The target was an RNA-binding protein from Desulfuromonadaceae, or possibly a single domain of it.

Target sequence: MLVDFYVGNIAFETTEEELQKLFEVAGKVRSIHMITDHQTGQFKGCAYVKMADVKVREVVDTLDGALLGPRKIEVSEARPQKPGPPARPGSGKKPNRPGKRRL

The binder was a 118-residue nanobody, numbered here sequentially along its chain.

Starting nanobody: QVQLQESGGGLVQAGGSLRLSCAASGYTSSIIYMGWYRQAPGKEREFVAAIVLEDLTYYADSVKGRFTISRDNAKNTVYLQMNSLKPEDTAVYYCAAQLPKRPPRVYWGQGTQVTVSS

Folding the sequences together gives this model.
Amino acid sequence: MLVDFYVGNIAFETTEEELQKLFEVAGKVRSIHMITDHQTGQFKGCAYVKMADVKVREVVDTLDGALLGPRKIEVSEARPQKPGPPARPGSGKKPNRPGKRRL
Amino acid sequence: QVQLQESGGGLVQAGGSLRLSCAASGYTSSIIYMGWYRQAPGKEREFVAAIVLEDLTYYADSVKGRFTISRDNAKNTVYLQMNSLKPEDTAVYYCAAQLPKRPPRVYWGQGTQVTVSS
């Protein structure tokens, strides 16, 4: 079973190999996609990590907020972006108000 | 719990060297990060250097080429060799360690003063 993770706030000097070594603490890494700017090719400080036979909660609990050099990385499950369900009456929970957002 | 004990700070003239040590004790079996931060008066604590896992090293640009971080795996001890010291390196140096627990927990030492006179 393969699970994808989004990883943010990665220091720009971090290499794919270094990120892989860190994630291997939490389980088997299948692949890493380092996200780059389309025009410049520069690393944008975020990546997708594909892992095999892992539990999402355990990976996130181990690695979200982990220090990698000067930065705490951010780790969450990357789910395929699905088309949103059709808007339904009552499916939105937030008030539609100008200006301020209140909970 | 993890306790961190720094040593090796002091007063040194510009161009001199110091070696800081940080020994981790207590519940150390899963420490994956050890590093150094520093804080000068009136400034925020800033990153200096870190070693991740066994051998991934990181340095702030301001210390690259002058400072070397190393680790004694048998002792859960990290060292910071500081060469070519400048007055701008004057700060309290703090050791940090992190365990991969939920939430990831950072432990800090009490700090050791480094003063570089011109």

The site on the target comprised a helix bearing E18, K21, L22 and V25, a second helix bearing D61 and T62, and a strand from G65 to L68 leading into a loop at G69 and P70. All structures and changes in binding were computed, not measured. Each trial mutated the incumbent, the best nanobody so far, and was compared with it.

## Trial 1

L53R+K101R was strongly disfavored by the calculation. In the binder, L53 of CDR2 had rested against target K21, while K101 of CDR3 only grazed D61. The variant could not be placed reliably. An arginine beside the positive K21 may have been repelled, but the two mutations were not separated.

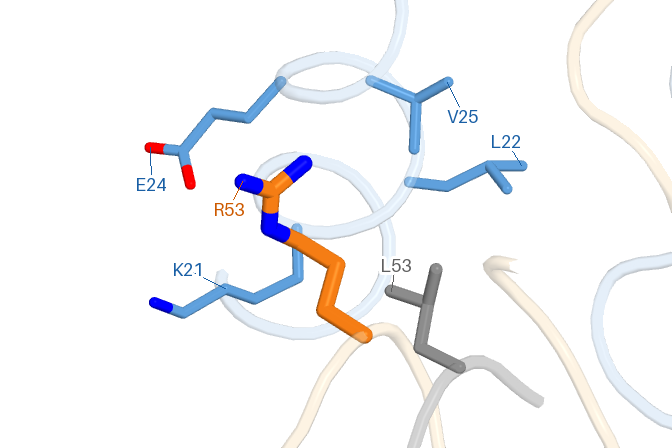
L53R near target K21, L22, E24 and V25, with the old side chain gray, the new one orange and target residues blue. These views use one predicted model apiece and draw its polar contacts as dashes; some don't hold up in repeat predictions, and the text doesn't count them.

## Trial 2

L53I+Y58H came out far behind in the prediction. Y58, in CDR2, had hydrogen-bonded to target E18 and covered L68 and G69. Histidine offered a smaller, more polar ring, and isoleucine moved the branch point of the side chain facing K21. Either could have spoiled the fit, and no dependable binding mode emerged.

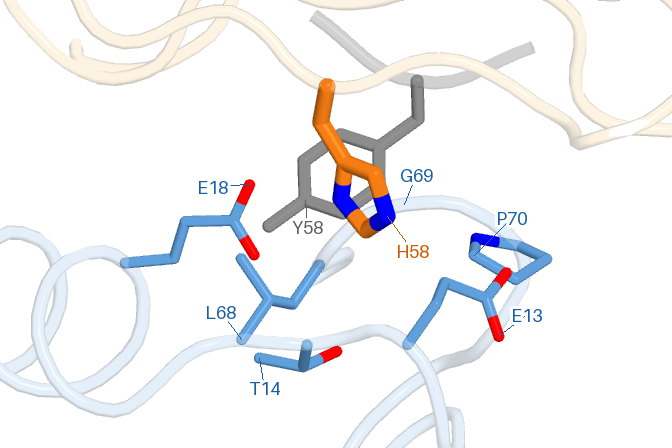
Y58H near target E18, L68, G69 and P70.

## Trial 3

The calculation heavily disfavored I32W+Y33R, both in CDR1. I32 had brushed target L22, and Y33 had lain on L67 and G69, hydrogen-bonding to the G69 backbone. The variant's placement was uncertain, perhaps because tryptophan was too bulky or arginine too polar for this surface.

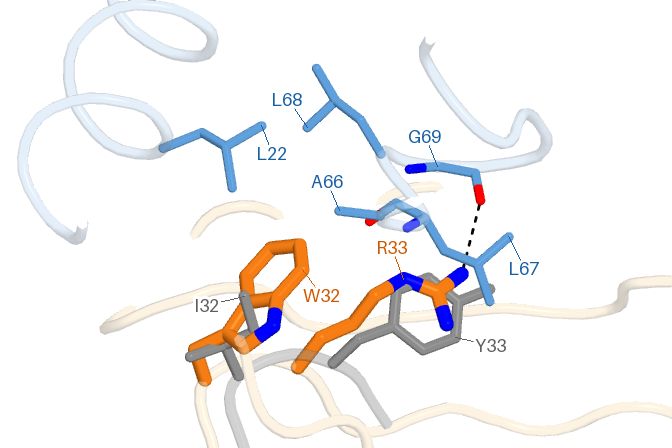
I32W+Y33R near target L22 and A66 through G69.

## Trial 4

Y58F+P103N came out ahead in the prediction and became the incumbent. F58 gave up the hydrogen bond to target E18 but packed against that residue, L68 and G69, so the hydroxyl appeared dispensable. Position 103 in CDR3 made no persistent contact before or after, although removing proline could have altered the loop. The gain belonged to the pair.

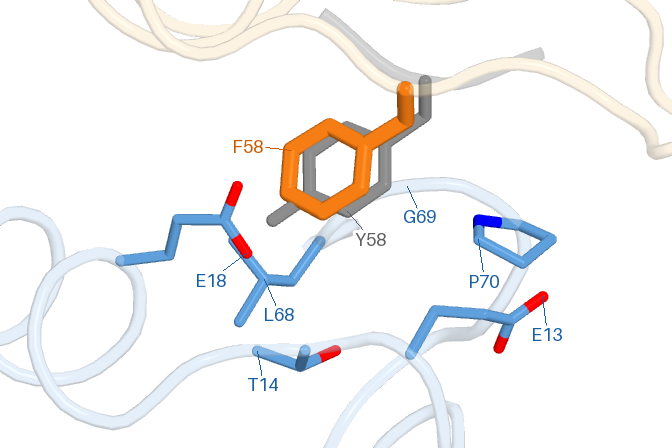
Y58F near target E18, L68, G69 and P70.

## Trial 5

Y33V+D55N fell far behind in the prediction. Valine removed the ring that had covered target L67 and G69, along with its hydrogen bond, while asparagine neutralized a CDR2 residue at the edge of K21. No reliable complex was found. Lost packing or a lost charge attraction could have been responsible.

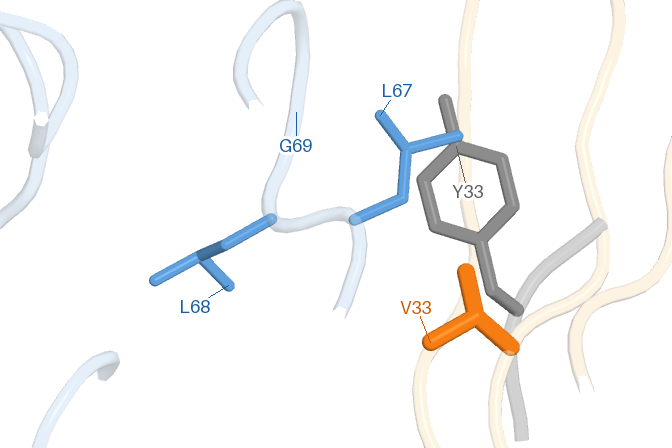
Y33V near target L67, L68 and G69.

## Trial 6

K101R+V106L, both in CDR3, came out about level in the prediction, and the incumbent stayed. Arginine skimmed target D61 and T62 as lysine had, and leucine took over valine's contact with L67. This tolerance of K101R pointed to L53R as the likelier problem in trial 1.

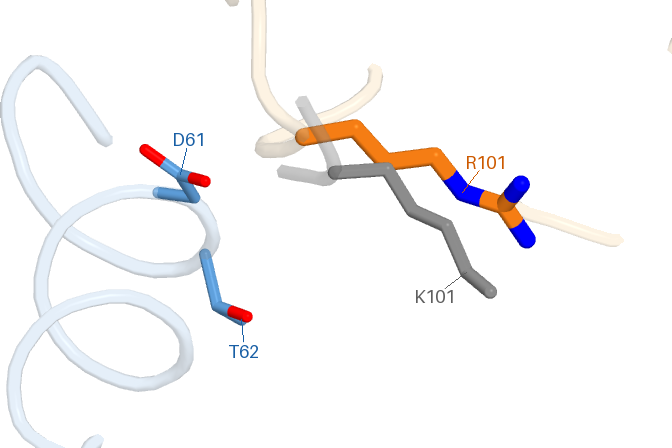
K101R near target D61 and T62.

## Trial 7

Y33R+L53I was disfavored by a wide margin, and the model could not settle on a complex. The mutations replaced the ring on target L67 and G69 and reshaped a leucine that now touched both K21 and V25. Each had already appeared in a losing pair, so their effects remained entangled.

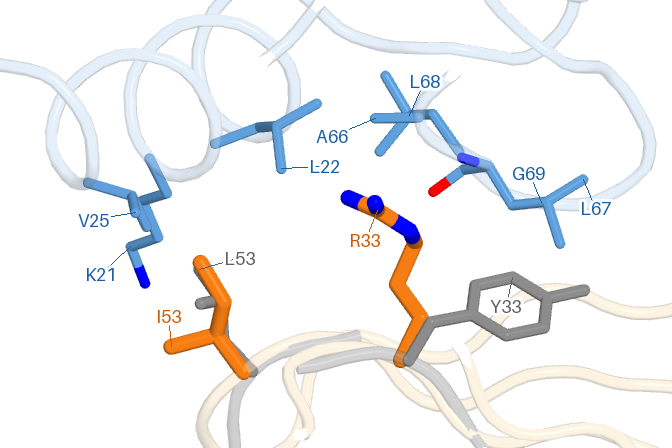
Y33R+L53I laid onto the earlier design's pose, near target K21, V25, L67 and G69.

## Trial 8

The prediction put Y33L+V52P far behind. V52, in CDR2, had packed against target L68, next to the residues covered by Y33. Leucine was nonpolar but lacked a flat ring, and proline may have distorted the CDR2 backbone. The variant had no trustworthy placement to show which mattered.

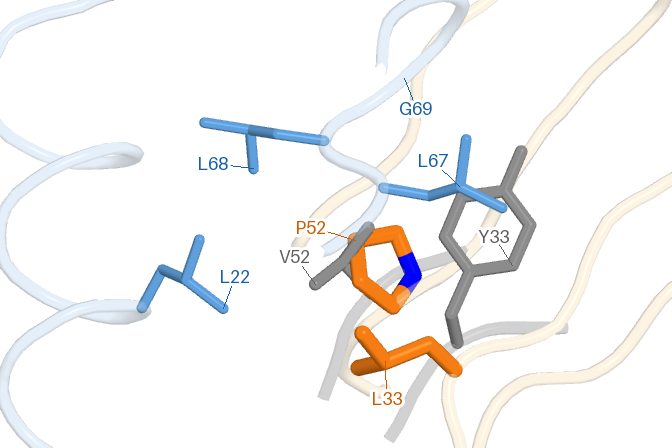
Y33L+V52P laid onto the earlier design's pose, near target L22, L67, L68 and G69.

## Trial 9

L56R+K101H was strongly disfavored by the calculation, with no well-defined complex. L56, in CDR2, had leaned on target E18 and K21, whose side chains have nonpolar stems beneath their charged tips. Arginine might have paired with E18, but it also brought positive charge near K21. Since K101 made only slight contact, L56R was the more plausible cause.

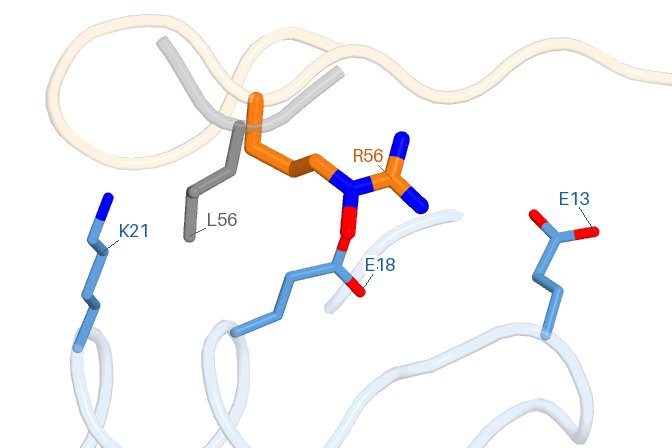
L56R near target E13, E18 and K21.

## Trial 10

Y33K+K101V also came out far behind in the prediction and could not be positioned reliably. Lysine put a flexible, charged chain where a ring had met target L67 and G69, and valine removed a charge near D61. Every nonaromatic replacement at 33 had lost, though always alongside another mutation.

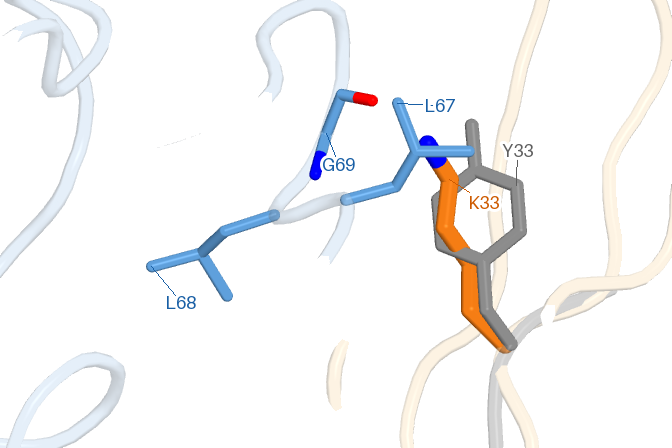
Y33K laid onto the earlier design's pose, near target L67, L68 and G69.

## Trial 11

The calculation strongly disfavored F58A+R102E. Alanine removed the ring spanning target E18, L68 and G69. In CDR3, R102 had only lightly touched D61 in the incumbent, but glutamate would bring like charges together there. Either effect could explain why no convincing complex formed.

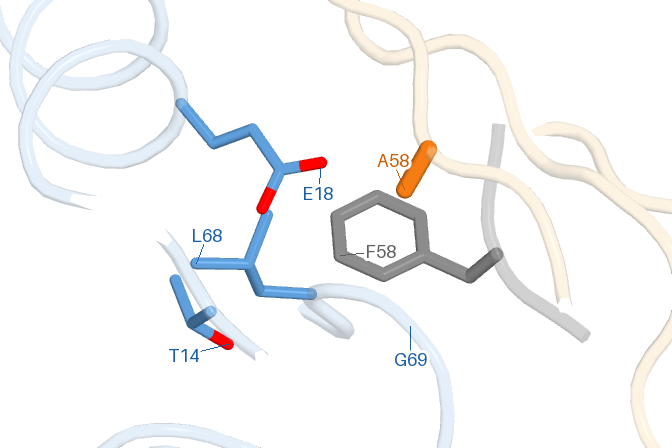
F58A near target T14, E18, L68 and G69.

## Trial 12

P104S, alone, was favored by the calculation and joined the incumbent. This CDR3 proline had skirted target D64 and G65, and serine made equally faint contact with G65 and K72. The contacts did not explain the gain, though a less constrained loop may have helped.

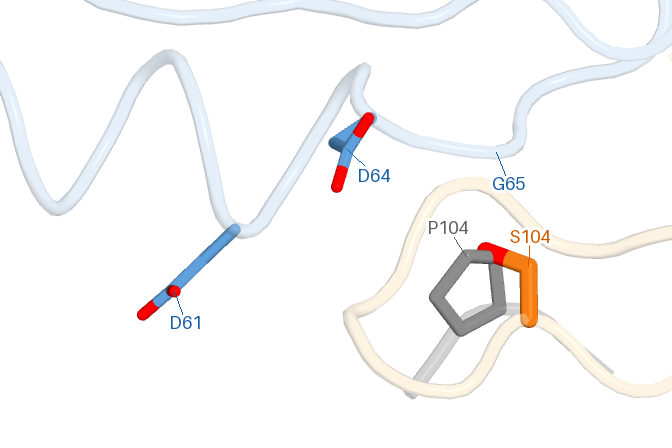
P104S near target D61, D64 and G65.

## Trial 13

F58Q+R102H finished far behind in the prediction. Q58 touched target G69 and hydrogen-bonded to its backbone, but lost the packing on E18 and L68. R102 had shared a backbone hydrogen bond with D61, whereas H102 made no lasting contact. Binder V106 gained contact with L67, but the additions apparently did not offset the losses.

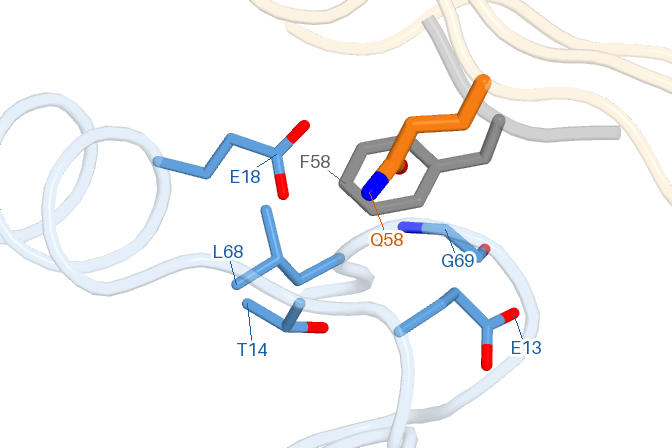
F58Q near target E18, L68 and G69.

## Trial 14

L53M+F58A was heavily disfavored by the calculation, and its binding mode was unresolved. Methionine put a more flexible chain against target K21, and alanine again stripped away the ring over E18, L68 and G69. A second loss involving F58A suggested that the ring mattered, without isolating it.

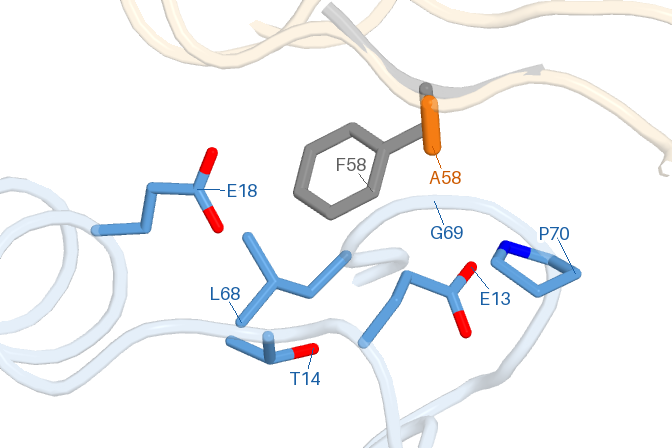
F58A laid onto the earlier design's pose, near target E18, L68, G69 and P70.

## Trial 15

Y33F+P100I came out ahead in the prediction and became the incumbent. F33 still covered target L67 and G69, without the hydrogen bond. In CDR3, P100 had made only glancing contact with D61 and T62, whereas isoleucine packed against V25 and T62, bridging the two helices. That added nonpolar contact was a plausible source of the gain, but neither mutation was tested alone.

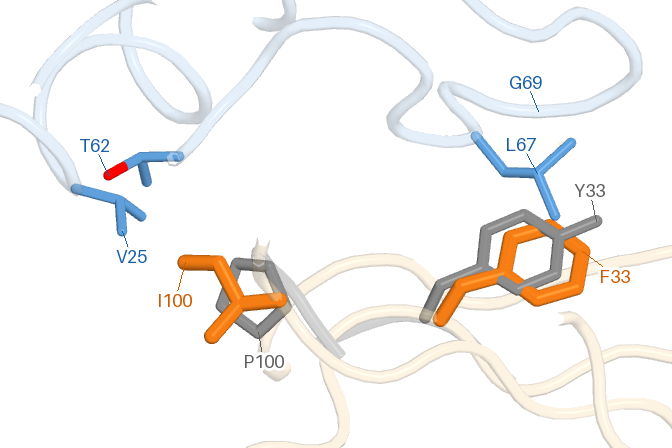
Y33F+P100I near target V25, T62, L67 and G69.

## Trial 16

L53P was strongly disfavored by the calculation. Proline kept contact with target V25 but lost K21, and the nanobody shifted. Binder I32 gained contacts with V25 and T62, and framework Y37 hydrogen-bonded to the G69 backbone. However, binder F33 left G69, V52 left L68 and L56 left E18. One mutation had thus rearranged much of the interface, perhaps by altering the shape of CDR2.

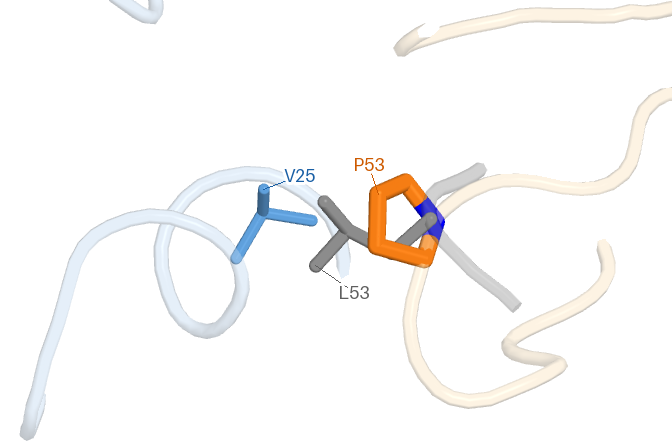
L53P near target V25, with the old binder laid onto the new pose.

## The resulting design

The best design came from trial 15 and carried Y33F+Y58F+P100I+P103N+P104S. It came out far ahead of the starting nanobody in the prediction, with a confidently modelled interface.

Final nanobody: QVQLQESGGGLVQAGGSLRLSCAASGYTSSIIFMGWYRQAPGKEREFVAAIVLEDLTFYADSVKGRFTISRDNAKNTVYLQMNSLKPEDTAVYYCAAQLIKRNSRVYWGQGTQVTVSS

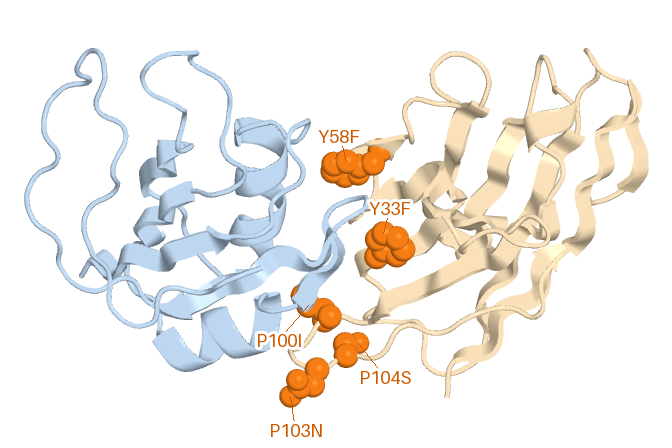
The final complex, with the target pale blue, the binder pale orange and side chains that differ from the start as orange spheres.

## What this target wants from a binder

The predictions favored nonpolar cover over the target's L67 to P70 segment. Aromatic rings at binder positions 33 and 58 supplied it, supported by V52 and framework F47. Phenylalanine served at both without tyrosine's hydrogen bonds, while binder Q98 hydrogen-bonded to the backbone of target G65 and L67.

Against the helices, the favored design used aliphatic side chains: I32 on target L22, L53 on K21 and V25, L56 on E18 and K21, and I100 on V25 and T62. Binder R102 added a salt bridge and a backbone hydrogen bond to D61. Serine was preferred to proline at 104, and conservative changes at 101 and 106 were tolerated together.

The clearest thing to avoid was proline at 53. The calculation also disfavored every variant that put a residue other than tyrosine or phenylalanine at 33 or 58, or replaced L53, L56 or R102. Apart from L53P, those warnings rested on paired mutations, so they were less certain for any one position.